Client: The target is a DRTGG domain-containing protein from an Armatimonadota bacterium: MRWSDLVAALDATEAVSAPDFEFENCAAADLLSDILGTDKEDFVILTGQASPQAIRTAIAVGALGMVVVRGKHLPAETIALAENHGVPLAVTRLRMFETCVTAGEHLWTSPSIKS

The starting antibody Fv, numbered sequentially along each chain, is: VH: EVQLQQSGAELVKPGASVKLSCTASGFTSTRNIMHWVKQRPEQGLEWIGRINMADGKTKYDPKFQGKATITADTSSNTAYLQLSSLTSEDTAVYYCARNSLFEYWGQGTTLTVSS VL: DIVLTQSQKFMSTSVGDRVSVTCKASQNVFEELAWYQQKPGQSPKALIYSDGSRASGVPDRFTGSGSGTDFTLTISNVQSEDLAEYFCQQGLFVPFTFGGGTKLEIK

Predicted complex (target, then binder):
């Protein structure tokens, strides 16, 4: 799935833009400790966290990008940190469930579903 | 080995332009930010700007806009700093530094602007 | 621009001592403050990254502390090779800025 397709499907606004890229998975959680335990590769984070700590978590786990749900206002320090580290960052007004369903429809409408 | 190799010392006349280079080797990171820093004994360290080597996007300190142009050649993993309309104020050592955390520094390039 | 002030330009100490280099930011930089060492004739070397971690190969006698606007680099058990200038740097808000430096002399 391409990042640009996800942004469009979620009607998201990019706070930090990047060259388009492909990813294979999403990791969705509001508890950053749950994301830290992931063993996924080539993934985008879906979270309700808008703090700088969420950006540090994304960097630590090697996430390709991050989508913040519920249309949360991103603090200037969160945007700055993402930009300084080259982390693609977008905001959708969708809630977590709808965000995950929409992302899953794009990821899992392919011939196979990966576990 | 991770290394940043900078171009050699330059002696140039006022009003000229110069292009300094910084070549990176041994890096495996997917995040590829190159910074340029100016050092003068009386003025200390001054951040000039950065380039994201993946997409060519730049950011500058406003003090260096119009003076400095940062470019990159991704095929050779090389960043460039072009300085225009040189004056004695541009006499300094110029460093490149890599990644968002300034983890790696080049050896420095001495620029002398003298009539 | 965020101004970083290192109030002591020079410090003198002896081998085995503990010294603290201070850095004050003109506004909140959260935890995004790094420390660099520059020995005479050399390029800067990272000591403490802006994520709070110690750079590879840096002895554990170098520690960074603080958040917000007040930051400290502590060097415990000072060694003769610690003769250098020490800079703080904020890497959160563009333009990134450096402190004026603190020169540490070893008696």
């Amino acid at each position: 799935m391409r990042w640009s397709d996800l942004v469009a499907a979620l009607d998201a606004t990019e706070a930090v833009s990047a060259p388009d890229f492909e990813f294979e998975n999403c990791a969705a959680a509001d508890l950053l400790s749950d994301i830290l335990g992931t063993d996924k590769e080539d993934f985008v984070i879906l979270t309700g966290q808008a703090s700088p700590q969420a950006i540090r978590t994304a960097i630590a786990v090697g996430a390709l990008g991050m989508v913040v749900v519920r249309g949360k206002h991103l603090p200037a320090e969160t945007i700055a940190l993402a930009e300084n580290h080259g982390v693609p960052l977008a905001v959708t007004r969708l809630r977590m469930f709808e965000t995950c369903v929409t992302a899953g429809e794009h990821l899992w409408t392919s011939p196979s579903i990966k576990s | 080995e991770v290394q940043l190799q900078q171009s050699g010392a330059e002696l140039v006349k006022p009003g000229a332009s110069v292009k300094l280079s910084c070549t990176a080797s041994g890096f495996t990171s997917t995040r590829n930010i190159m910074h340029w820093v100016k050092q003068r004994p009386e003025q200390g360290l001054e951040w000039i700007g950065r380039i994201n080597m993946a997409d060519g996007k730049t950011k500058y300190d406003p003090k260096f806009q119009g003076k400095a142009t940062i470019t990159a050649d991704t095929s050779s993993n090389t960043a460039y700093l072009q300085l225009s309309s040189l004056t004695s104020e541009d006499t300094a050592v110029y460093y490149c530094a890599r990644n968002s955390l300034f983890e790696y520094w080049g050896q420095g390039t001495t620029l002398t602007v003298s009539s | 621009d965020i101004v970083l002030t290192q109030s002591q330009k020079f410090m003198s100490t002896s081998v085995g001592d503990r010294v603290s280099v201070t850095c004050k930011a003109s506004q909140n930089v959260f935890e995004e403050l790094a420390w660099y060492q520059q020995k005479p004739g050399q390029s800067p070397k990272a000591l403490i990254y802006s994520d709070g971690s110690r750079a590879s190969g840096v002895p554990d006698r170098f520690t960074g502390s603080g958040s917000g606007t007040d930051f400290t680099l502590t060097i415990s058990n000072v060694q003769s090779e610690d003769l250098a200038e020490y800079f703080c740097q904020q890497g959160l808000f563009v333009p990134f800025t450096f402190g004026g430096g603190t020169k540490l002399e070893i008696k």

Consultant: All structures and outcomes here are computed predictions, so real binding may differ.

Client: VH Arg50 lies against target Asn84 and hydrogen-bonds to it. Which direction does binding move with VH Arg50 to Lys?

Consultant: Sharply downward, in the prediction. The variant cannot be placed reliably on the target. Lysine keeps the charge, so arginine's reach and broad hydrogen-bonding group probably matter here.

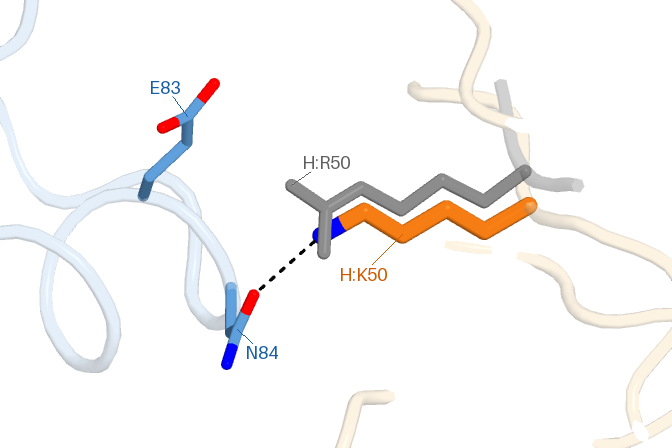
VH Arg50 to Lys, with the old side chain gray, the new one orange, and target Glu83 and Asn84 blue. Throughout, dashed lines are the polar contacts of just the one model drawn; a bond that most other predictions lack is treated as absent in the text.

Client: VL Leu92 touches target Leu81, and its backbone bonds to target Asn84, which VL Phe96 also contacts. Does VL Leu92 to Phe with VL Phe96 to Asn enhance binding?

Consultant: No, it greatly reduces predicted binding, leaving no dependable pose. The fit around target Asn84 may be disturbed, but neither swap can be blamed individually.

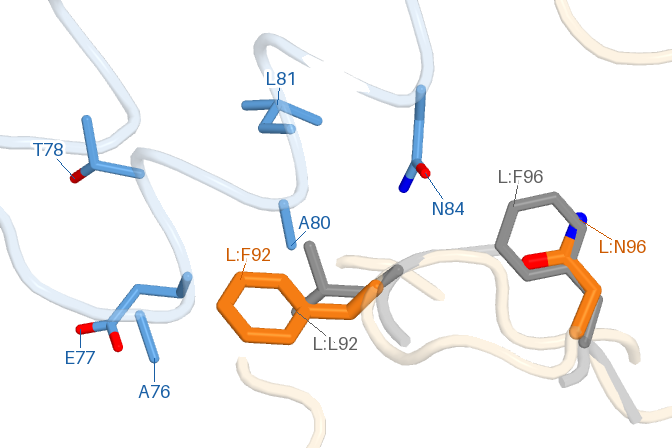
VL Leu92 to Phe and Phe96 to Asn, overlaid near target Leu81 and Asn84.

Client: VH Lys57 hydrogen-bonds to target Ser17. Suppose VH Lys57 to Phe is present. Does the Fv become a poorer binder?

Consultant: Yes, a much poorer one is predicted, with uncertain placement. Phenylalanine cannot make that bond, and its rigid ring may fit this spot badly.

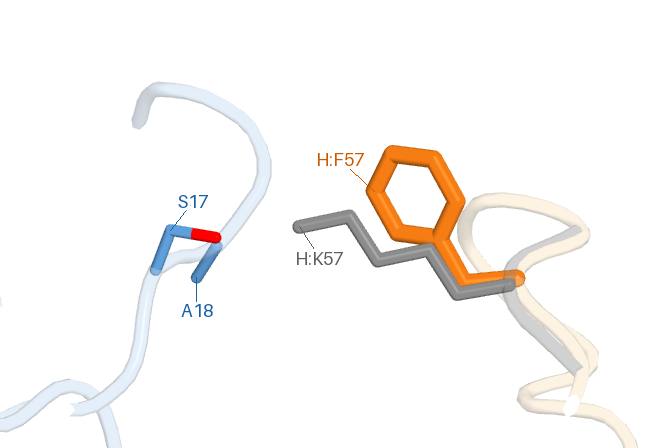
VH Lys57 to Phe, overlaid near target Ser17 and Ala18.

Client: Near that Ser17 bond, VH Lys59 forms a salt bridge with target Glu83. Does VH Lys57 to Trp with VH Lys59 to Glu outperform the current lead?

Consultant: No, it is predicted to underperform badly, and its contacts are unresolved. Repulsion between the two glutamates is plausible, although another ring at VH 57 could suffice.

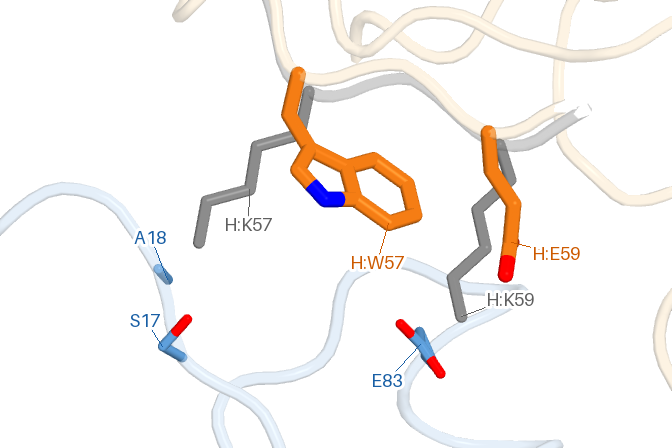
VH Lys57 to Trp and Lys59 to Glu, overlaid near target Ser17 and Glu83.

Client: Does VL Leu92 to Glu, at the contact with target Leu81 and Asn84, undermine what the current lead does well?

Consultant: Yes, it severely undermines modelled binding, and no trustworthy arrangement emerges. Burying a carboxylate against the target's leucine is probably costly.

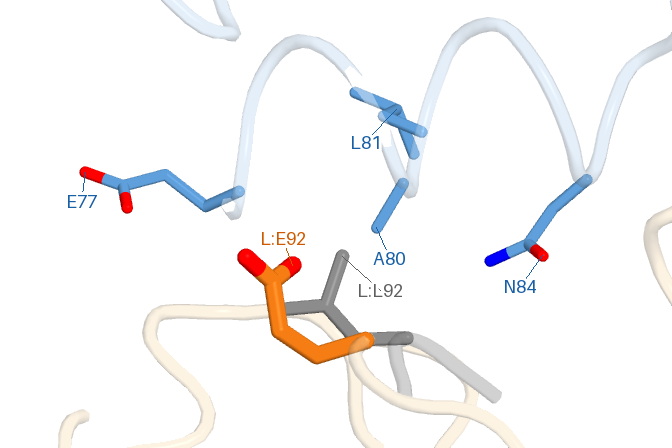
VL Leu92 to Glu, overlaid near target Glu77, Leu81 and Asn84.

Client: VL Glu31 only grazes target Arg56. How does VL Glu31 to Tyr compare with the current lead in affinity?

Consultant: Its predicted affinity matches closely, so the starting design stays. The tyrosine finds no lasting contact. VL Ser50 gains a hydrogen bond to target Arg56 and VL Asp51 rests against that arginine, without evident net benefit.

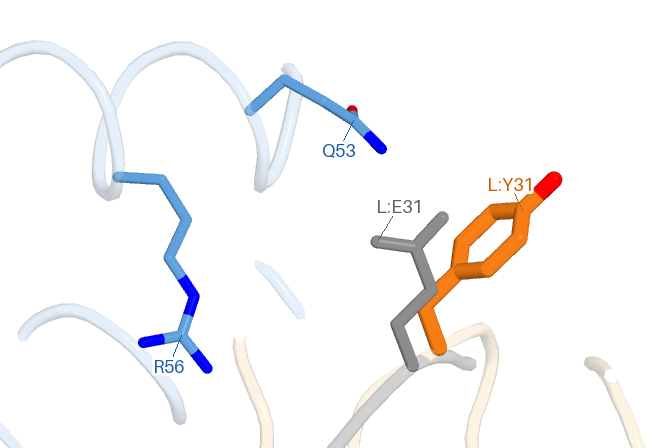
VL Glu31 to Tyr, near target Gln53 and Arg56.

Client: Back beside target Leu81 and Asn84, which way does binding move with VL Leu92 to Tyr?

Consultant: Steeply downward, as computed, with no settled pose. The space that accommodates a branched leucine may be the wrong shape for a long, flat ring.

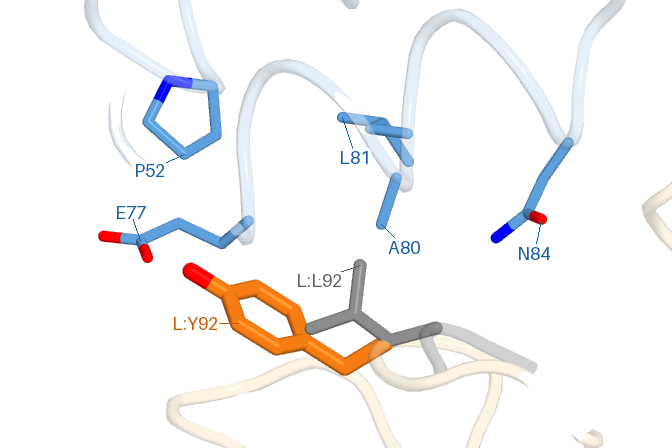
VL Leu92 to Tyr, overlaid near target Pro52, Leu81 and Asn84.

Client: Does VL Glu31 to Gly, removing the side chain that brushes target Arg56, enhance binding?

Consultant: Yes, it enhances predicted binding and becomes the current lead. Glycine makes no stable contact itself, but the VL Phe30 backbone now hydrogen-bonds to target Arg56, and VL Leu92 reaches target Ala80. Glycine's flexibility may let the loop settle more favorably than glutamate or tyrosine allows.

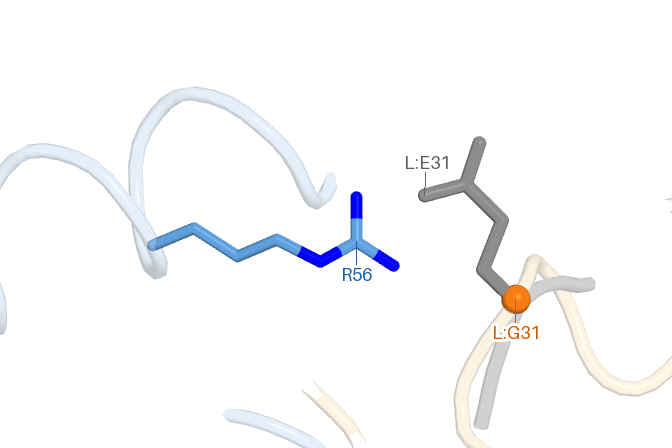
VL Glu31 to Gly, near target Arg56.

Client: VL Glu32 forms a salt bridge with target Arg56 and touches target Leu81. Suppose we add VL Glu32 to Pro. Is that a poorer binder?

Consultant: Yes, far poorer by prediction, and its position is unclear. Proline removes the charge pairing and may also distort the loop.

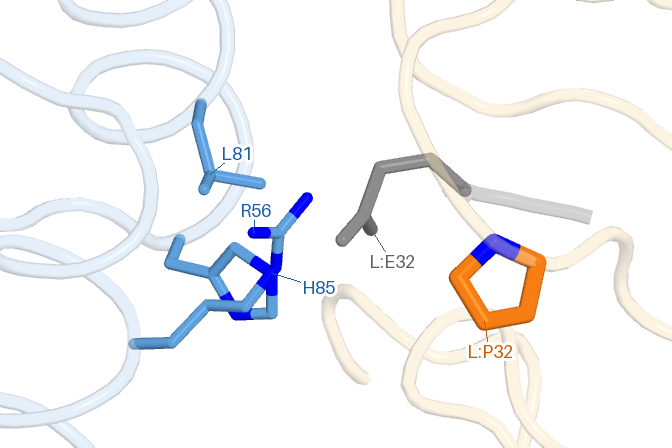
VL Glu32 to Pro, overlaid near target Arg56, Leu81 and His85.

Client: Does VL Glu32 to Phe, at those same contacts, outperform the current lead?

Consultant: No, it is expected to underperform heavily, with no reliable docking. A hydrophobic ring apparently cannot replace an acid facing target Arg56.

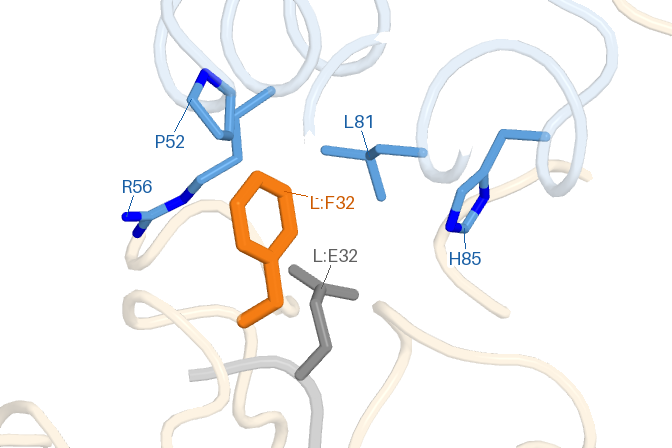
VL Glu32 to Phe, near target Pro52, Arg56 and Leu81.

Client: Both VL Glu32, the partner of target Arg56, and VL Leu92 touch target Leu81. Does VL Glu32 to Tyr with VL Leu92 to Met undermine the current lead?

Consultant: Yes, predicted binding suffers greatly, and the interface is undefined. Losing the salt bridge again could explain it, so methionine's own effect remains unknown.

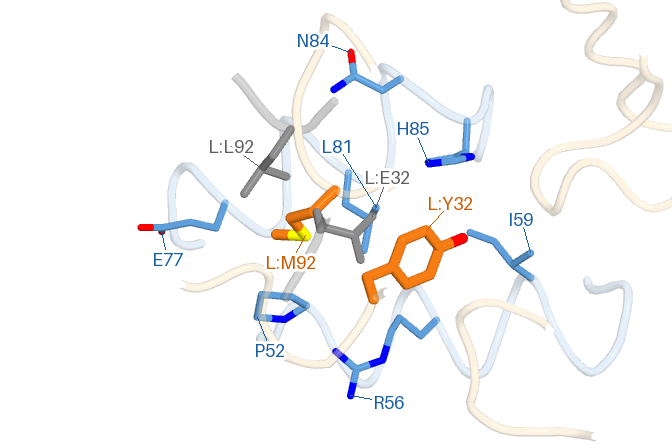
VL Glu32 to Tyr and Leu92 to Met, near target Arg56, Leu81 and Asn84.

Client: VH Asp55 rests on target Pro19, while VH Ser100 touches and hydrogen-bonds to target His85. How does VH Asp55 to Met with VH Ser100 to Glu compare?

Consultant: Its modelled affinity falls far short of the current lead's, without a credible pose. Glutamate may be hard to bury near target Ile59 and His85, but either swap could be responsible.

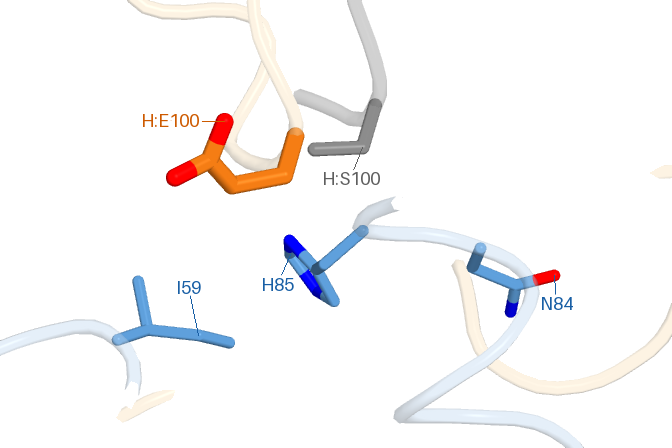
VH Ser100 to Glu, near target Ile59, Asn84 and His85.

Client: Where does binding go with VH Arg50 to Gly and VH Ser100 to Tyr, replacing the hydrogen-bond partners of target Asn84 and His85?

Consultant: Far downward, the prediction says, and no new contacts can be trusted. Since even lysine fails at VH 50, removing arginine may be enough, whatever tyrosine does.

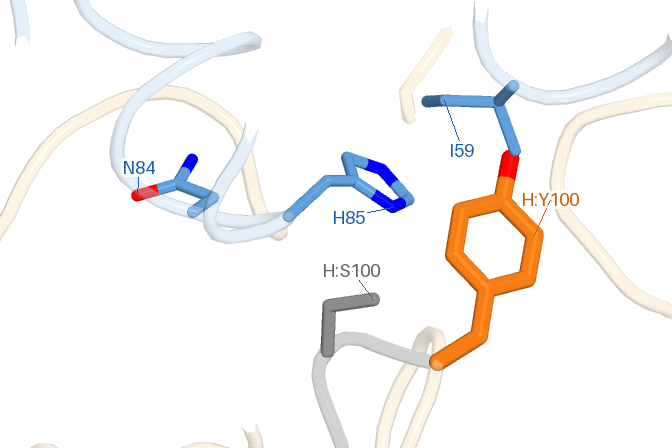
VH Ser100 to Tyr, overlaid near target Ile59, Asn84 and His85.

Client: Does VH Asp55 to Tyr alone, at the contact with target Pro19, enhance binding?

Consultant: No, it reduces predicted binding. Tyrosine still lies against target Pro19, and aromatic rings often suit proline, so the contacts do not explain the drop.

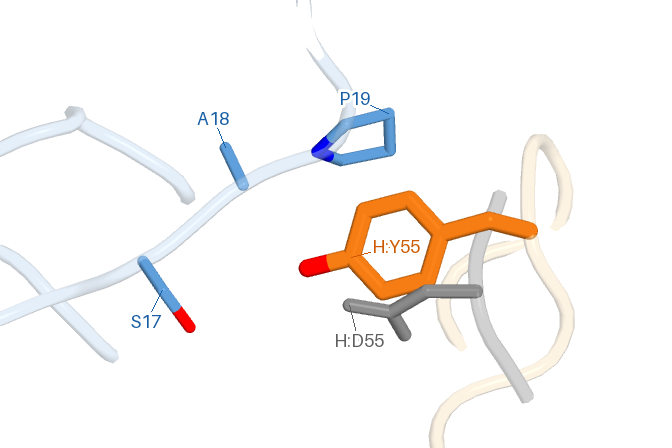
VH Asp55 to Tyr, near target Ser17, Ala18 and Pro19.

Client: VL Leu92 meets target Ala80, Leu81 and Asn84, and VL Phe93 covers target Ala76, Glu77 and Ala80. With VL Leu92 to Asn and VL Phe93 to Leu, is the binder poorer?

Consultant: Yes, it is expected to be much poorer, with no clear binding mode. A polar residue beside a smaller hydrophobic one probably covers this target helix less well, though their effects cannot be separated.

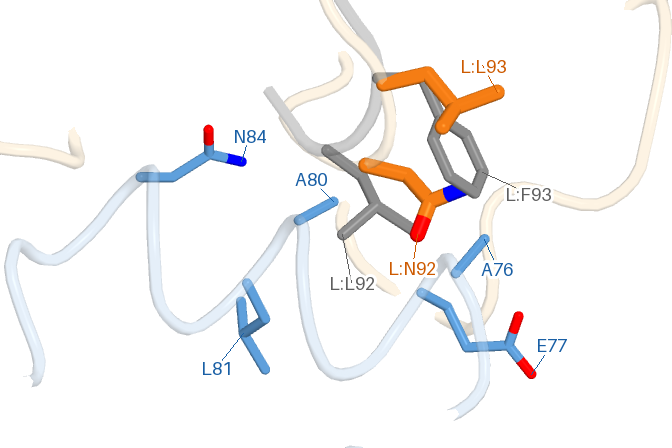
VL Leu92 to Asn and Phe93 to Leu, overlaid near target Glu77, Ala80 and Leu81.

Client: VL Phe30 touches target Glu77, on the helix VL Leu92 contacts, and its backbone bonds to target Arg56. Does VL Phe30 to Met with VL Leu92 to Glu outperform the current lead?

Consultant: No, it underperforms by a wide computed margin and cannot be positioned with confidence. That glutamate is already damaging alone, so this says little about methionine.

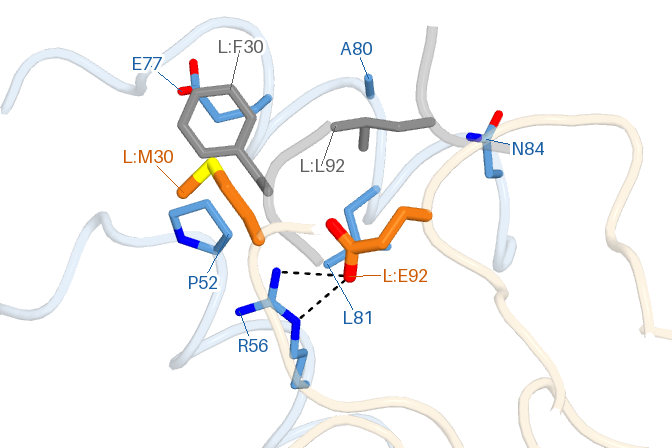
VL Phe30 to Met and Leu92 to Glu, near target Arg56, Glu77 and Leu81.

Client: VH Ser100 bonds to target His85, whereas VH Glu103 has no consistent target contact. Does VH Ser100 to His with VH Glu103 to Phe undermine the current lead?

Consultant: No, it builds on it in the prediction, and both swaps join VL Gly31 in the current lead. VH His100 lies against target Ile59, giving up serine's contacts with target His85. VH Ile33 and Asn99 now pack against that target histidine in place of VH Leu101, and VH Arg31 reaches target Val87. VH Phe103 has no regular target partner. The pair may reshape the loop into a better fit, but neither earns the credit alone.

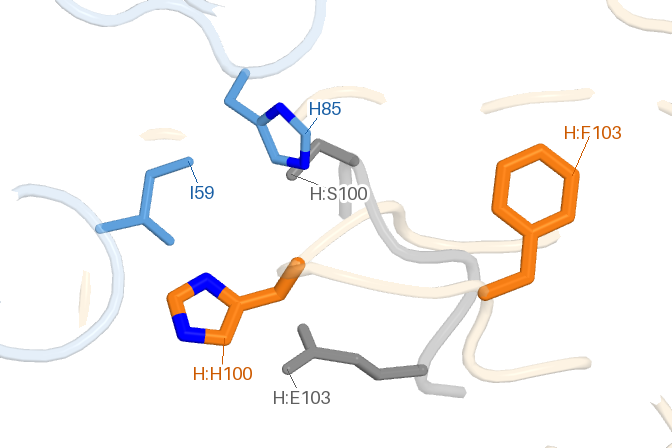
VH Ser100 to His and Glu103 to Phe, overlaid near target Ile59 and His85.

Client: VH Lys57 now lacks a persistent target contact, while VL Phe96 still touches target Asn84. How does VH Lys57 to Ala with VL Phe96 to Asn compare in affinity?

Consultant: It is predicted to fall short of the current lead. Neither new residue holds a target contact. VL Ser50 gains a hydrogen bond to target Arg56, but VL Leu92 loses target Glu77 and VL Phe93 loses target Ala80. Removing the ring beside target Asn84 seems the likelier cause, though no variant isolates it.

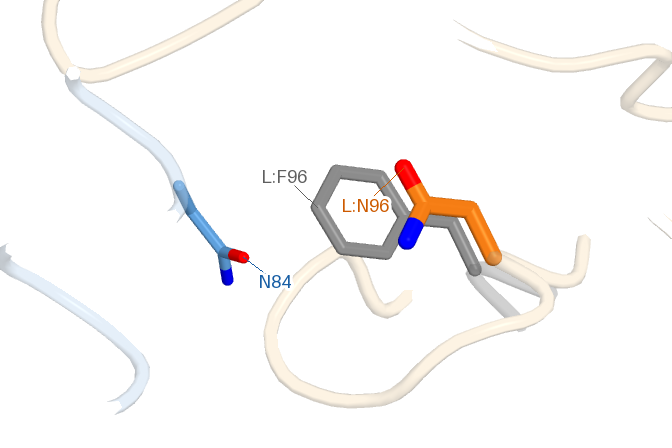
VL Phe96 to Asn, near target Asn84.

Client: Which design is best overall?

Consultant: The one carrying VL Glu31 to Gly, VH Ser100 to His and VH Glu103 to Phe. It is predicted to bind far better than the start, with moderate confidence in its interface. Its sequence is: VH: EVQLQQSGAELVKPGASVKLSCTASGFTSTRNIMHWVKQRPEQGLEWIGRINMADGKTKYDPKFQGKATITADTSSNTAYLQLSSLTSEDTAVYYCARNHLFFYWGQGTTLTVSS VL: DIVLTQSQKFMSTSVGDRVSVTCKASQNVFGELAWYQQKPGQSPKALIYSDGSRASGVPDRFTGSGSGTDFTLTISNVQSEDLAEYFCQQGLFVPFTFGGGTKLEIK

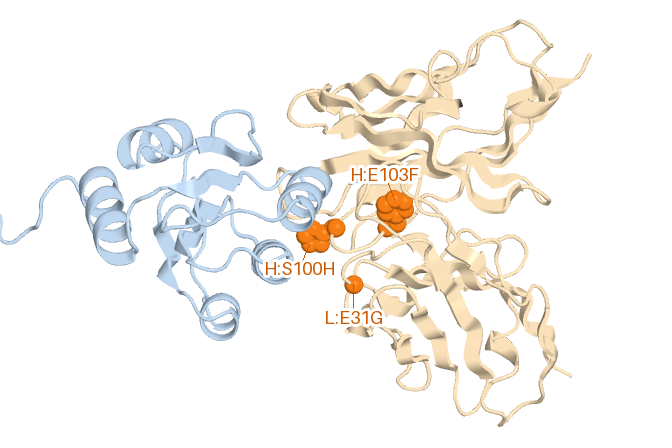
The final complex, with the target pale blue, the binder pale orange and the changed side chains as orange spheres.

Client: What does this target want from a binder?

Consultant: The predictions favor surrounding target Asn84 with arginine at VH 50, an aromatic ring at VL 96 and backbone hydrogen bonds from VL 91 and 92. Along the same helix, hydrophobic VL Phe30, Leu92 and Phe93 cover target Glu77, Ala80 and Leu81. Opposite charges flank this patch: VL Glu32 and Asp51 pair with target Arg56, and VH Lys59 with target Glu83.

VH Arg31 hydrogen-bonds to the target backbone at Ala63, Leu64 and Gly86, while VH His100 and Leu101 cover target Ile59. The modelled gains come from glycine at VL 31 and from histidine at VH 100 together with phenylalanine at VH 103, apparently in part by helping neighboring residues engage.

The predictions disfavor replacing VH Arg50, even with lysine, removing the acid at VL 32, putting an acid or an aromatic ring at VL 92, and adding rings at VH 55 or 57.